# Reading a nanobody interface with a Bartonella DUF2853 protein

A lysine stands on a helix near the N terminus of the target, a DUF2853 family protein from Bartonella. It offers a binder both a charged tip and a long hydrocarbon stem.

Target sequence: MTNDLADIKLYDPNPDGAAIERLRQRLALVMQKQDASLVATSDPKELERVEKWVQDVLGADAQSAKTAVSKIADMMSGERRKSRMTFYYLVAKQLNALHKI

Starting nanobody (VHH): EVQLVESGGGLVQPGRSLTLSCAASGFTFSDYVSGWYRQAPGKQRELVAAIYDDRIRYADSVKGRFTISRDNAKNSIYLQMNSLRPEDTALYYCAALGITTSNLNDYWGQGTQVTVSS

Every structure and binding outcome here is computed, not measured. Residues are numbered sequentially along each chain, not by an antibody scheme, and all substitutions are in the binder.

The lysine is target K9. In the starting binder, CDR3 surrounds it: D106 forms a salt bridge, G98 makes a backbone hydrogen bond, and L97 lies alongside. Binder V33 and Y52 cover target A6 and L10 on the same helix, while binder R55 pairs with target D7. This design begins as the best design so far.

## Trial 1

Q: Are G98W and D106W likely to strengthen binding?

A: No, they probably weaken it greatly. Both CDR3 positions engage target K9, G98 through its backbone and D106 through its charge, and the variant cannot be placed reliably. Two indole rings may crowd the lysine while removing its acidic partner, though their effects cannot be separated.

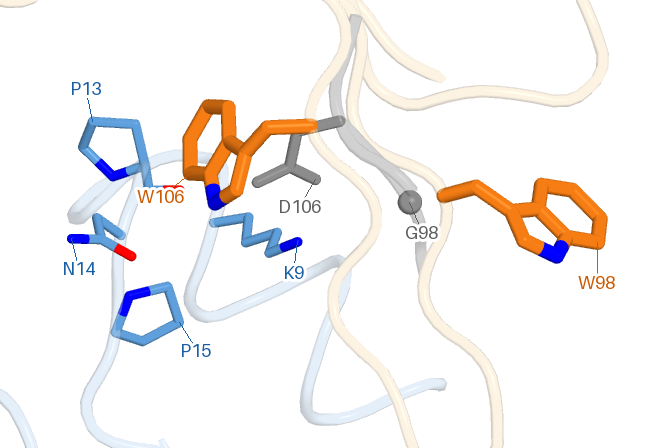
G98W and D106W are overlaid on the earlier pose near target K9, P13 and N14, with old side chains gray, new ones orange and target residues blue. Each close-up shows one of several predicted models, with close polar atoms joined by dashes; the description keeps to bonds found in a majority of the models.

## Trial 2

Q: Do V33F and T100Y leave the predicted affinity intact?

A: No, predicted affinity drops sharply. V33 in CDR1 nestles against target A6, K9 and L10, whereas T100 in CDR3 only grazes target L5. With both made aromatic, no dependable binding arrangement emerges. Phenylalanine may be too large for the space against the helix, but the tyrosine could also contribute.

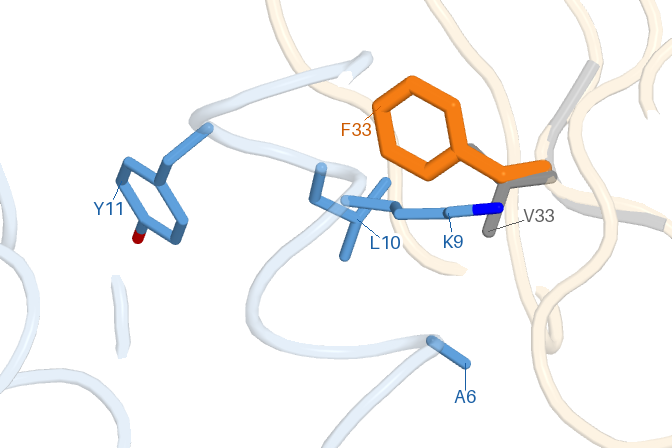
V33F is superimposed on the earlier pose beside target A6, K9, L10 and Y11.

## Trial 3

Q: With V33M, Y52L, R55K and L97E, would you expect a stronger or weaker binder?

A: Much weaker, by prediction, and its position on the target is uncertain. Across the three CDRs, V33, Y52 and L97 cover the largely nonpolar surface of target A6, K9, L10 and P13, while binder R55 pairs with target D7. Lysine keeps that charge, but reshaping the rest and setting a carboxylate beside proline plausibly spoils the fit.

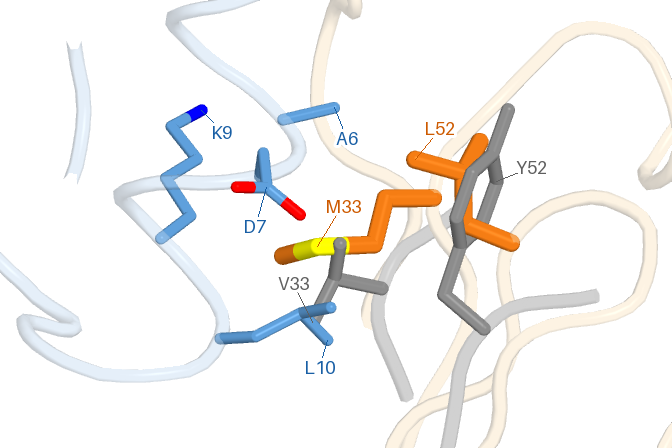
V33M and Y52L appear with target A6, D7, K9 and L10.

## Trial 4

Q: Are A50V, Y52F, R55I and T100D likely to strengthen binding?

A: No, they probably weaken it severely, and no credible complex results. In CDR2, isoleucine cannot replace the salt bridge from R55 to target D7, and Y52F removes a hydroxyl from the ring covering target A6 and L10. Binder A50 and T100 only skim target L10 and L5, respectively. No single substitution can be blamed.

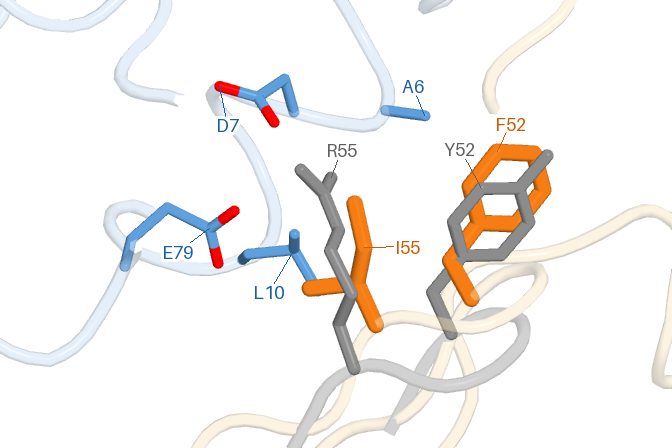
R55I and Y52F are shown with target A6, D7, L10 and E79.

## Trial 5

Q: Do R55Y and L104W preserve the computed affinity?

A: No, computed affinity falls steeply. Tyrosine removes the CDR2 charge that pairs with target D7, and tryptophan adds bulk where L104 in CDR3 brushes target L5. The variant's placement is too uncertain to show which matters.

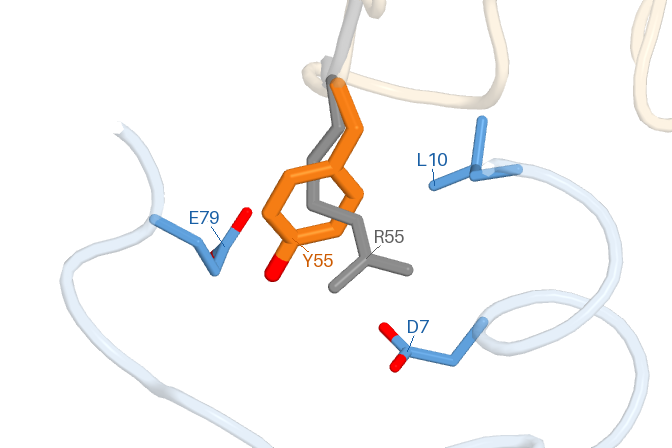
R55Y is laid onto the earlier pose near target D7, L10 and E79.

## Trial 6

Q: If L104N and D106N are made, would you predict a stronger or weaker binder?

A: Stronger, in the prediction, and both CDR3 substitutions carry forward. L104 has only a glancing contact with target L5, but N104 hydrogen-bonds to target K9 through both backbone and side chain. N106 trades the salt bridge for hydrogen bonds to target K9, N14 and the backbone of P13. Binder R57 also gains a hydrogen bond to the backbone of target L10.

An amide both donates and accepts hydrogen bonds, which may suit a place where a lysine lies close to exposed backbone. The credit belongs to the pair.

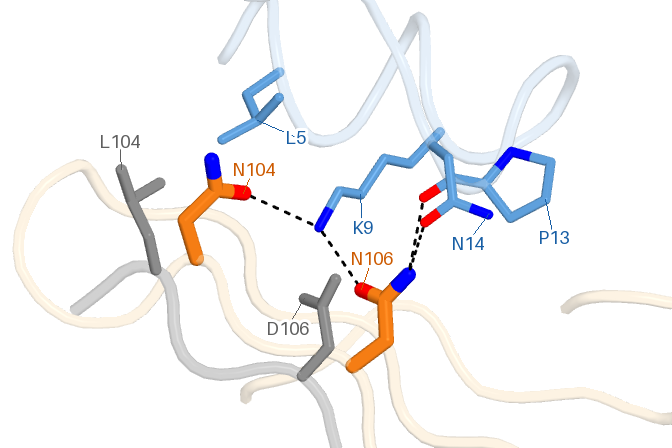
L104N and D106N appear with target L5, K9, P13 and N14.

## Trial 7

Q: Are V33W and I99A likely to strengthen binding over the best design so far?

A: No, they probably weaken it greatly. W33 in CDR1 keeps contact with target A6 and L10 and hydrogen-bonds to the A6 backbone, but leaves K9. A99 in CDR3 still meets target A6, yet loses the backbone hydrogen bond to target N3.

The whole binder shifts. Its R57 takes over a salt bridge to target E79 from R55 and releases target Y11 and the L10 backbone, which binder Y37 now bonds to. The new contacts apparently do not repay the displaced ones.

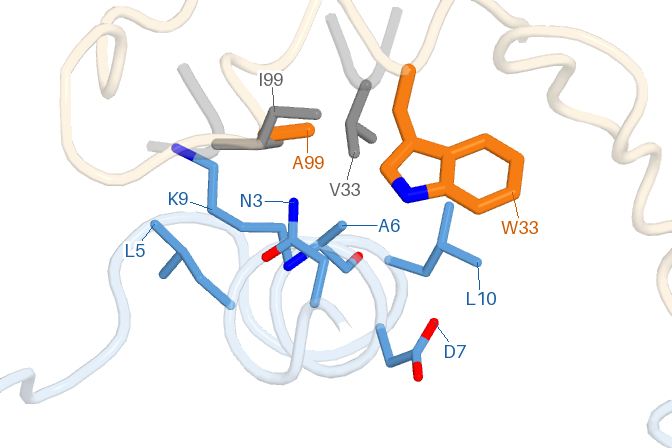
V33W and I99A are drawn with target N3, A6, K9 and L10.

## Trial 8

Q: Do R55Y and I99V leave the predicted affinity unchanged?

A: No, predicted affinity actually increases, and both are kept. R55 in CDR2 forms salt bridges with target D7 and E79 and touches L10. Y55 instead lies against target M1, E79 and R81 and hydrogen-bonds to the M1 backbone. Binder Y52 also gains contact with target M1. In CDR3, V99 retains isoleucine's contacts with target N3 and A6.

A ring may suit the long side chains of these target loops, although valine's share is not isolated. R55Y also appears in trial 5, so its companion substitution or the surrounding design evidently matters.

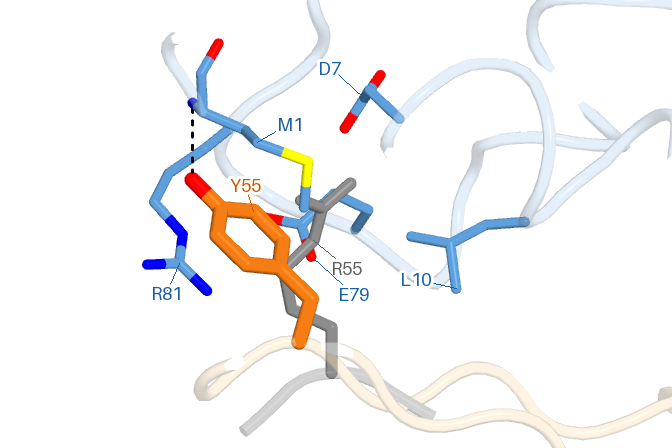
R55Y is shown with target M1, D7, L10, E79 and R81.

## Trial 9

Q: Would you expect G98Q, T100F, N104D and N106D to give a stronger or weaker binder?

A: Far weaker, as modelled, with no trustworthy placement. In CDR3, G98, N104 and N106 all hydrogen-bond to target K9. Aspartates might attract that lysine, but their side chains cannot donate a hydrogen bond as N106 does to the backbone of target P13. Added bulk at binder positions 98 and 100 may also interfere.

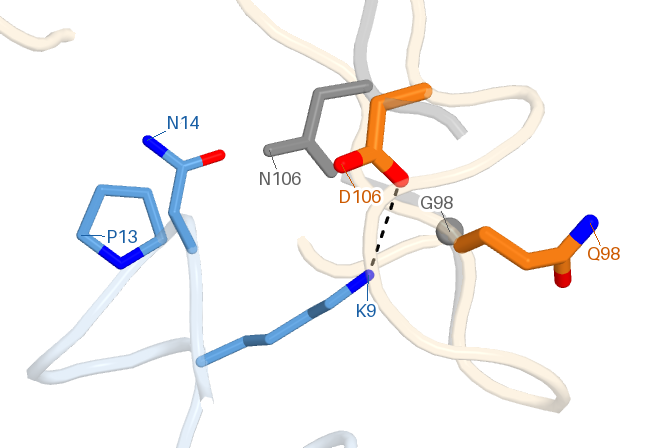
N106D and G98Q appear beside target K9, P13 and N14.

## Trial 10

Q: Are S34A and Y52K likely to strengthen binding?

A: No, they probably weaken it substantially. Y52 in CDR2 touches target M1 and A6, whereas K52 reaches only A6. Binder Y55 loses its hydrogen bond and packing with target M1 and picks up target L10. Position 34 in CDR1 has no lasting target contact either way. Letting go of M1 may explain the decline.

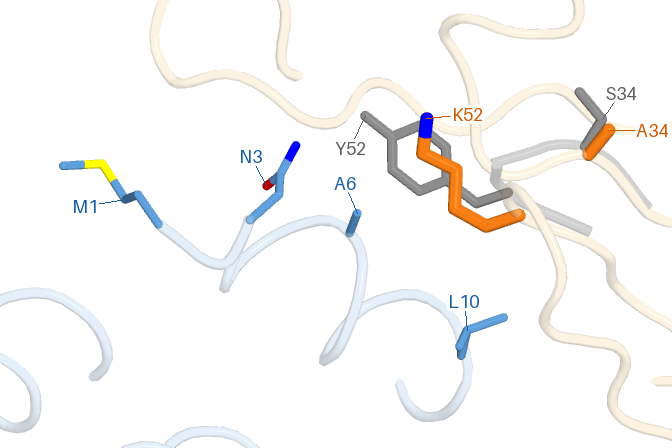
Y52K and S34A are shown with target M1, N3, A6 and L10.

## Trial 11

Q: Do Y52K and N103D leave the modelled affinity intact?

A: No, modelled affinity drops. K52 now rests against target A6 and L10 and forms salt bridges with D7 and E79, while position 103 in CDR3 stays out of steady contact. However, binder positions 52 and 55 both lose target M1, and N104 loses its side-chain hydrogen bond to target K9. Exposed salt bridges compete with water, so they may not cover those losses.

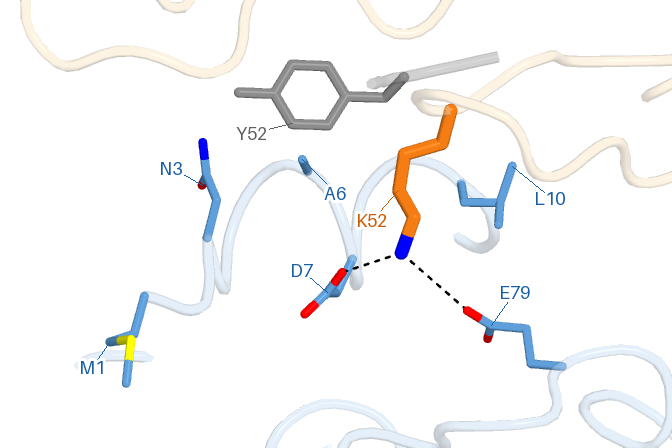
Y52K is drawn with target M1, A6, D7, L10 and E79.

## Trial 12

Q: With F29L and Y52K, would you predict a stronger or weaker binder?

A: Much weaker, according to the prediction. The ring touching target M1 and A6 is gone, and the variant finds no reliable position. F29 in CDR1 makes no persistent target contact, so any effect it has is presumably indirect, perhaps through loop shape.

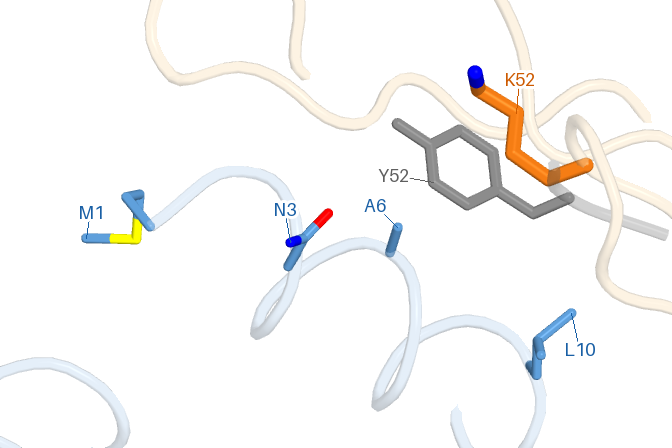
Y52K appears near target M1, N3, A6 and L10.

## Trial 13

Q: Are R57N and T100R likely to strengthen binding?

A: No, they probably weaken it. N57 in CDR2 keeps arginine's hydrogen bond to the target L10 backbone and its contact with Y11, and adds packing against L10. R100, like threonine, hardly reaches target L5. Binder Y37 and A50 gain contacts with target P13 and L10, respectively, while binder N104 loses its side-chain bond to target K9. These mixed changes do not clearly explain the result.

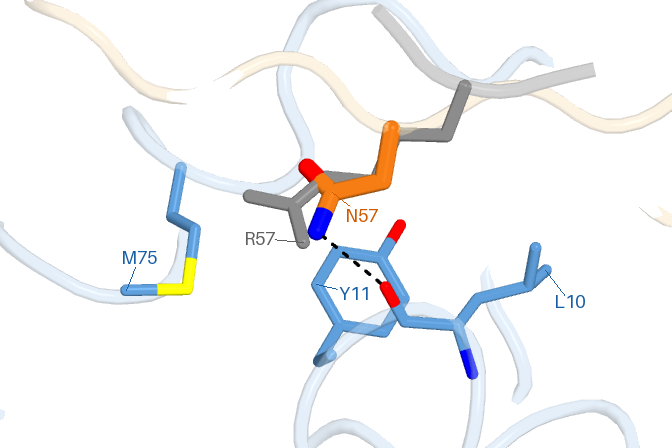
R57N is shown with target L10, Y11 and M75.

## Trial 14

Q: Do A50Y, Y52M, Y55M and N104Q preserve the predicted affinity?

A: No, predicted affinity falls a long way, and the complex is poorly defined. CDR2 loses both rings that meet target M1 and gains a bulky one near target L10. In CDR3, glutamine lengthens the amide side chain that bonds to target K9. Any of these could upset the fit.

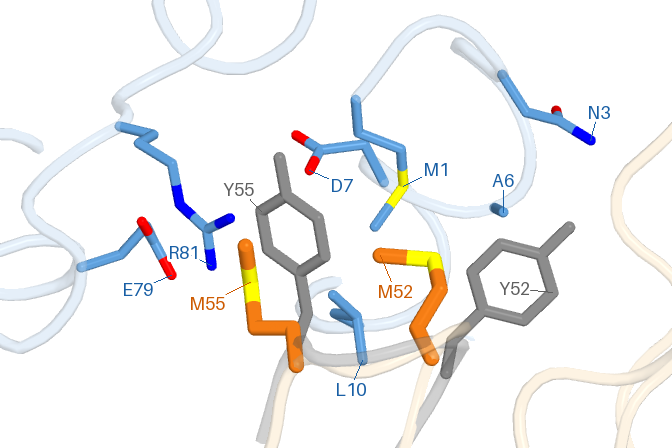
Y55M and Y52M are overlaid on the earlier pose with target M1, A6, E79 and R81.

## Trial 15

Q: If V99L and N106S are made, would you expect a stronger or weaker binder?

A: Far weaker, as computed, with no convincing bound arrangement. V99 touches target A6 and bonds through its backbone to target N3, and leucine's different branching may disturb that part of CDR3. Serine may be too short to link target K9, P13 and N14 as N106 does. The trial does not distinguish these explanations.

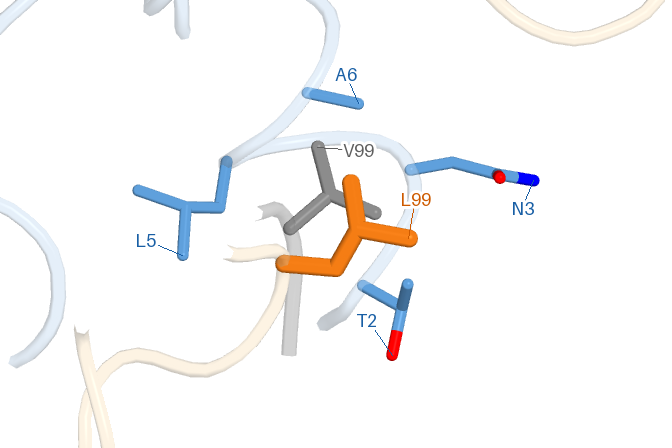
V99L appears with target T2, N3, L5 and A6.

## Trial 16

Q: Are L97P and T100S likely to strengthen binding?

A: No, they probably weaken it greatly, leaving the binder's placement unresolved. L97 lies against target K9 and P13, while T100 is marginal to the interface. Proline shortens the nonpolar reach and constrains the backbone, so it could distort the neighbouring CDR3 hydrogen bonds. That is an inference, since serine enters at the same time.

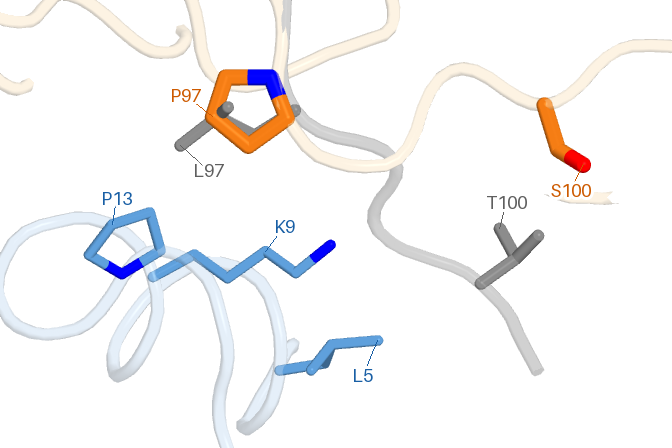
L97P and T100S are superimposed on the earlier pose near target L5, K9 and P13.

## Trial 17

Q: Do F29L, S34A, Y52K and N103D leave the predicted affinity unchanged?

A: No, predicted affinity actually rises, and all four enter the best design so far. K52 in CDR2 gives up target A6 but stays against M1, and binder Y55 keeps its own hold on M1. Binder Y37 gains contact with target P13, while N104 loses its side-chain bond to target K9. Positions 29, 34 and 103 make no steady contact before or after.

Each of those three substitutions fares worse when paired alone with Y52K in trials 10 to 12. Together they may support loop shapes that preserve the M1 contacts, but the contacts alone do not explain the gain.

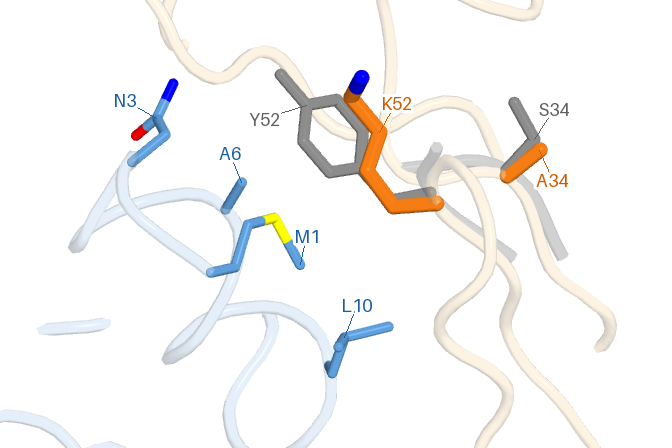
Y52K and S34A are drawn beside target M1, N3, A6 and L10.

## Trial 18

Q: Would you expect A50M, I51E, R57M and G98F to give a stronger or weaker binder?

A: Much weaker, by prediction, and no dependable complex forms. R57 touches target Y11 and hydrogen-bonds to the L10 backbone, and methionine lacks its polar tip. The other CDR2 substitutions add bulk and charge near target L10, while phenylalanine replaces the CDR3 glycine beside target K9. Crowding and lost hydrogen bonding may both contribute.

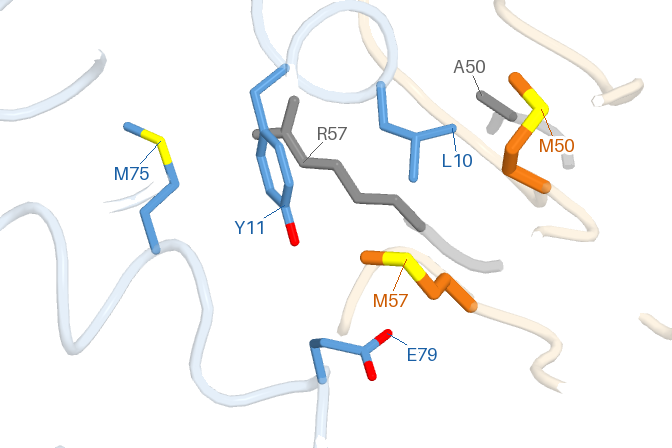
R57M and A50M appear with target L10, Y11, M75 and E79.

## Trial 19

Q: Are V33I and N106G likely to strengthen binding?

A: No, they probably weaken it severely, and the binder cannot be located with confidence. Glycine deletes the CDR3 amide that links target K9, P13 and N14, and it may loosen the loop. Isoleucine adds a carbon where V33 in CDR1 already meets target A6, which could also carry a cost.

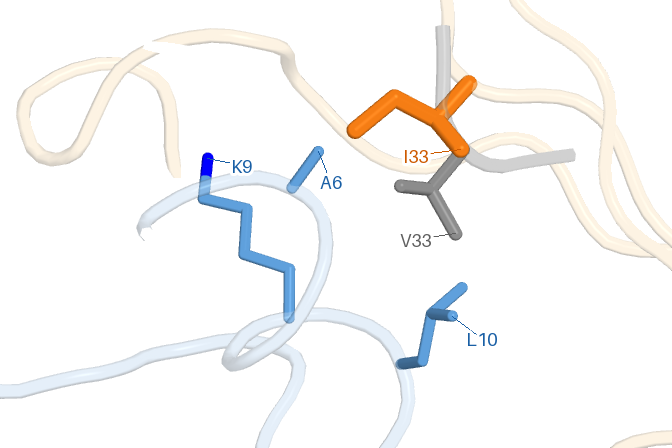
V33I is shown with target A6, K9 and L10.

## What this target wants from a binder

The best design overall comes from trial 17 and is predicted to bind far better than the start, with a confidently modelled interface. It carries F29L, S34A, Y52K, R55Y, I99V, N103D, L104N and D106N.

Final sequence: EVQLVESGGGLVQPGRSLTLSCAASGFTLSDYVAGWYRQAPGKQRELVAAIKDDYIRYADSVKGRFTISRDNAKNSIYLQMNSLRPEDTALYYCAALGVTTSDNNNYWGQGTQVTVSS

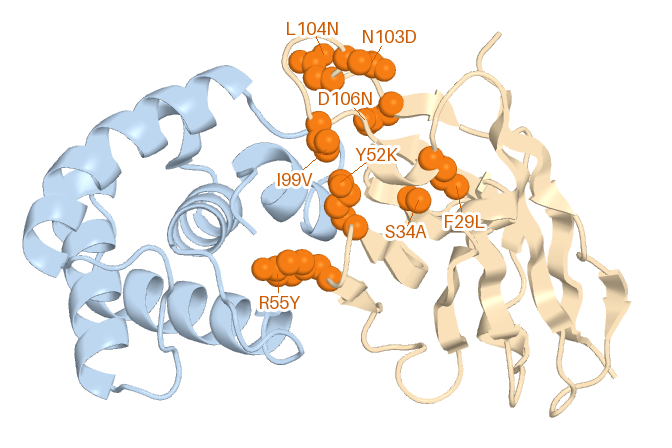
The final complex shows the target in pale blue and the binder in pale orange, with side chains that differ from the start as orange spheres.

Around target K9, the predictions favor compact, neutral hydrogen-bonding partners. Binder G98 and N104 engage the lysine through their backbones, and the N106 amide links it with target P13 and N14. Binder L97 supplies nonpolar contact with K9 and P13, joined at the proline by framework Y37.

Along the helix, they favor small branched side chains, with binder V33 and V99 against target A6 and the V99 backbone bonded to target N3. Binder R57 provides a long hydrogen-bond donor that reaches target Y11 and the L10 backbone.

At the target's N terminus, they favor keeping hold of M1. Binder Y55 offers a ring and a hydrogen bond there and also meets target E79 and R81, while binder D54 forms a salt bridge with R81. Position 52 can reach M1 as tyrosine, or as lysine when accompanied by L29, A34 and D103.

The predictions disfavor variants that enlarge binder positions 33, 50 or 98, replace L97 with glutamate or proline, remove the N106 amide, or gain salt bridges while losing target M1. All of these lessons come from combined substitutions, so each depends on the residues around it.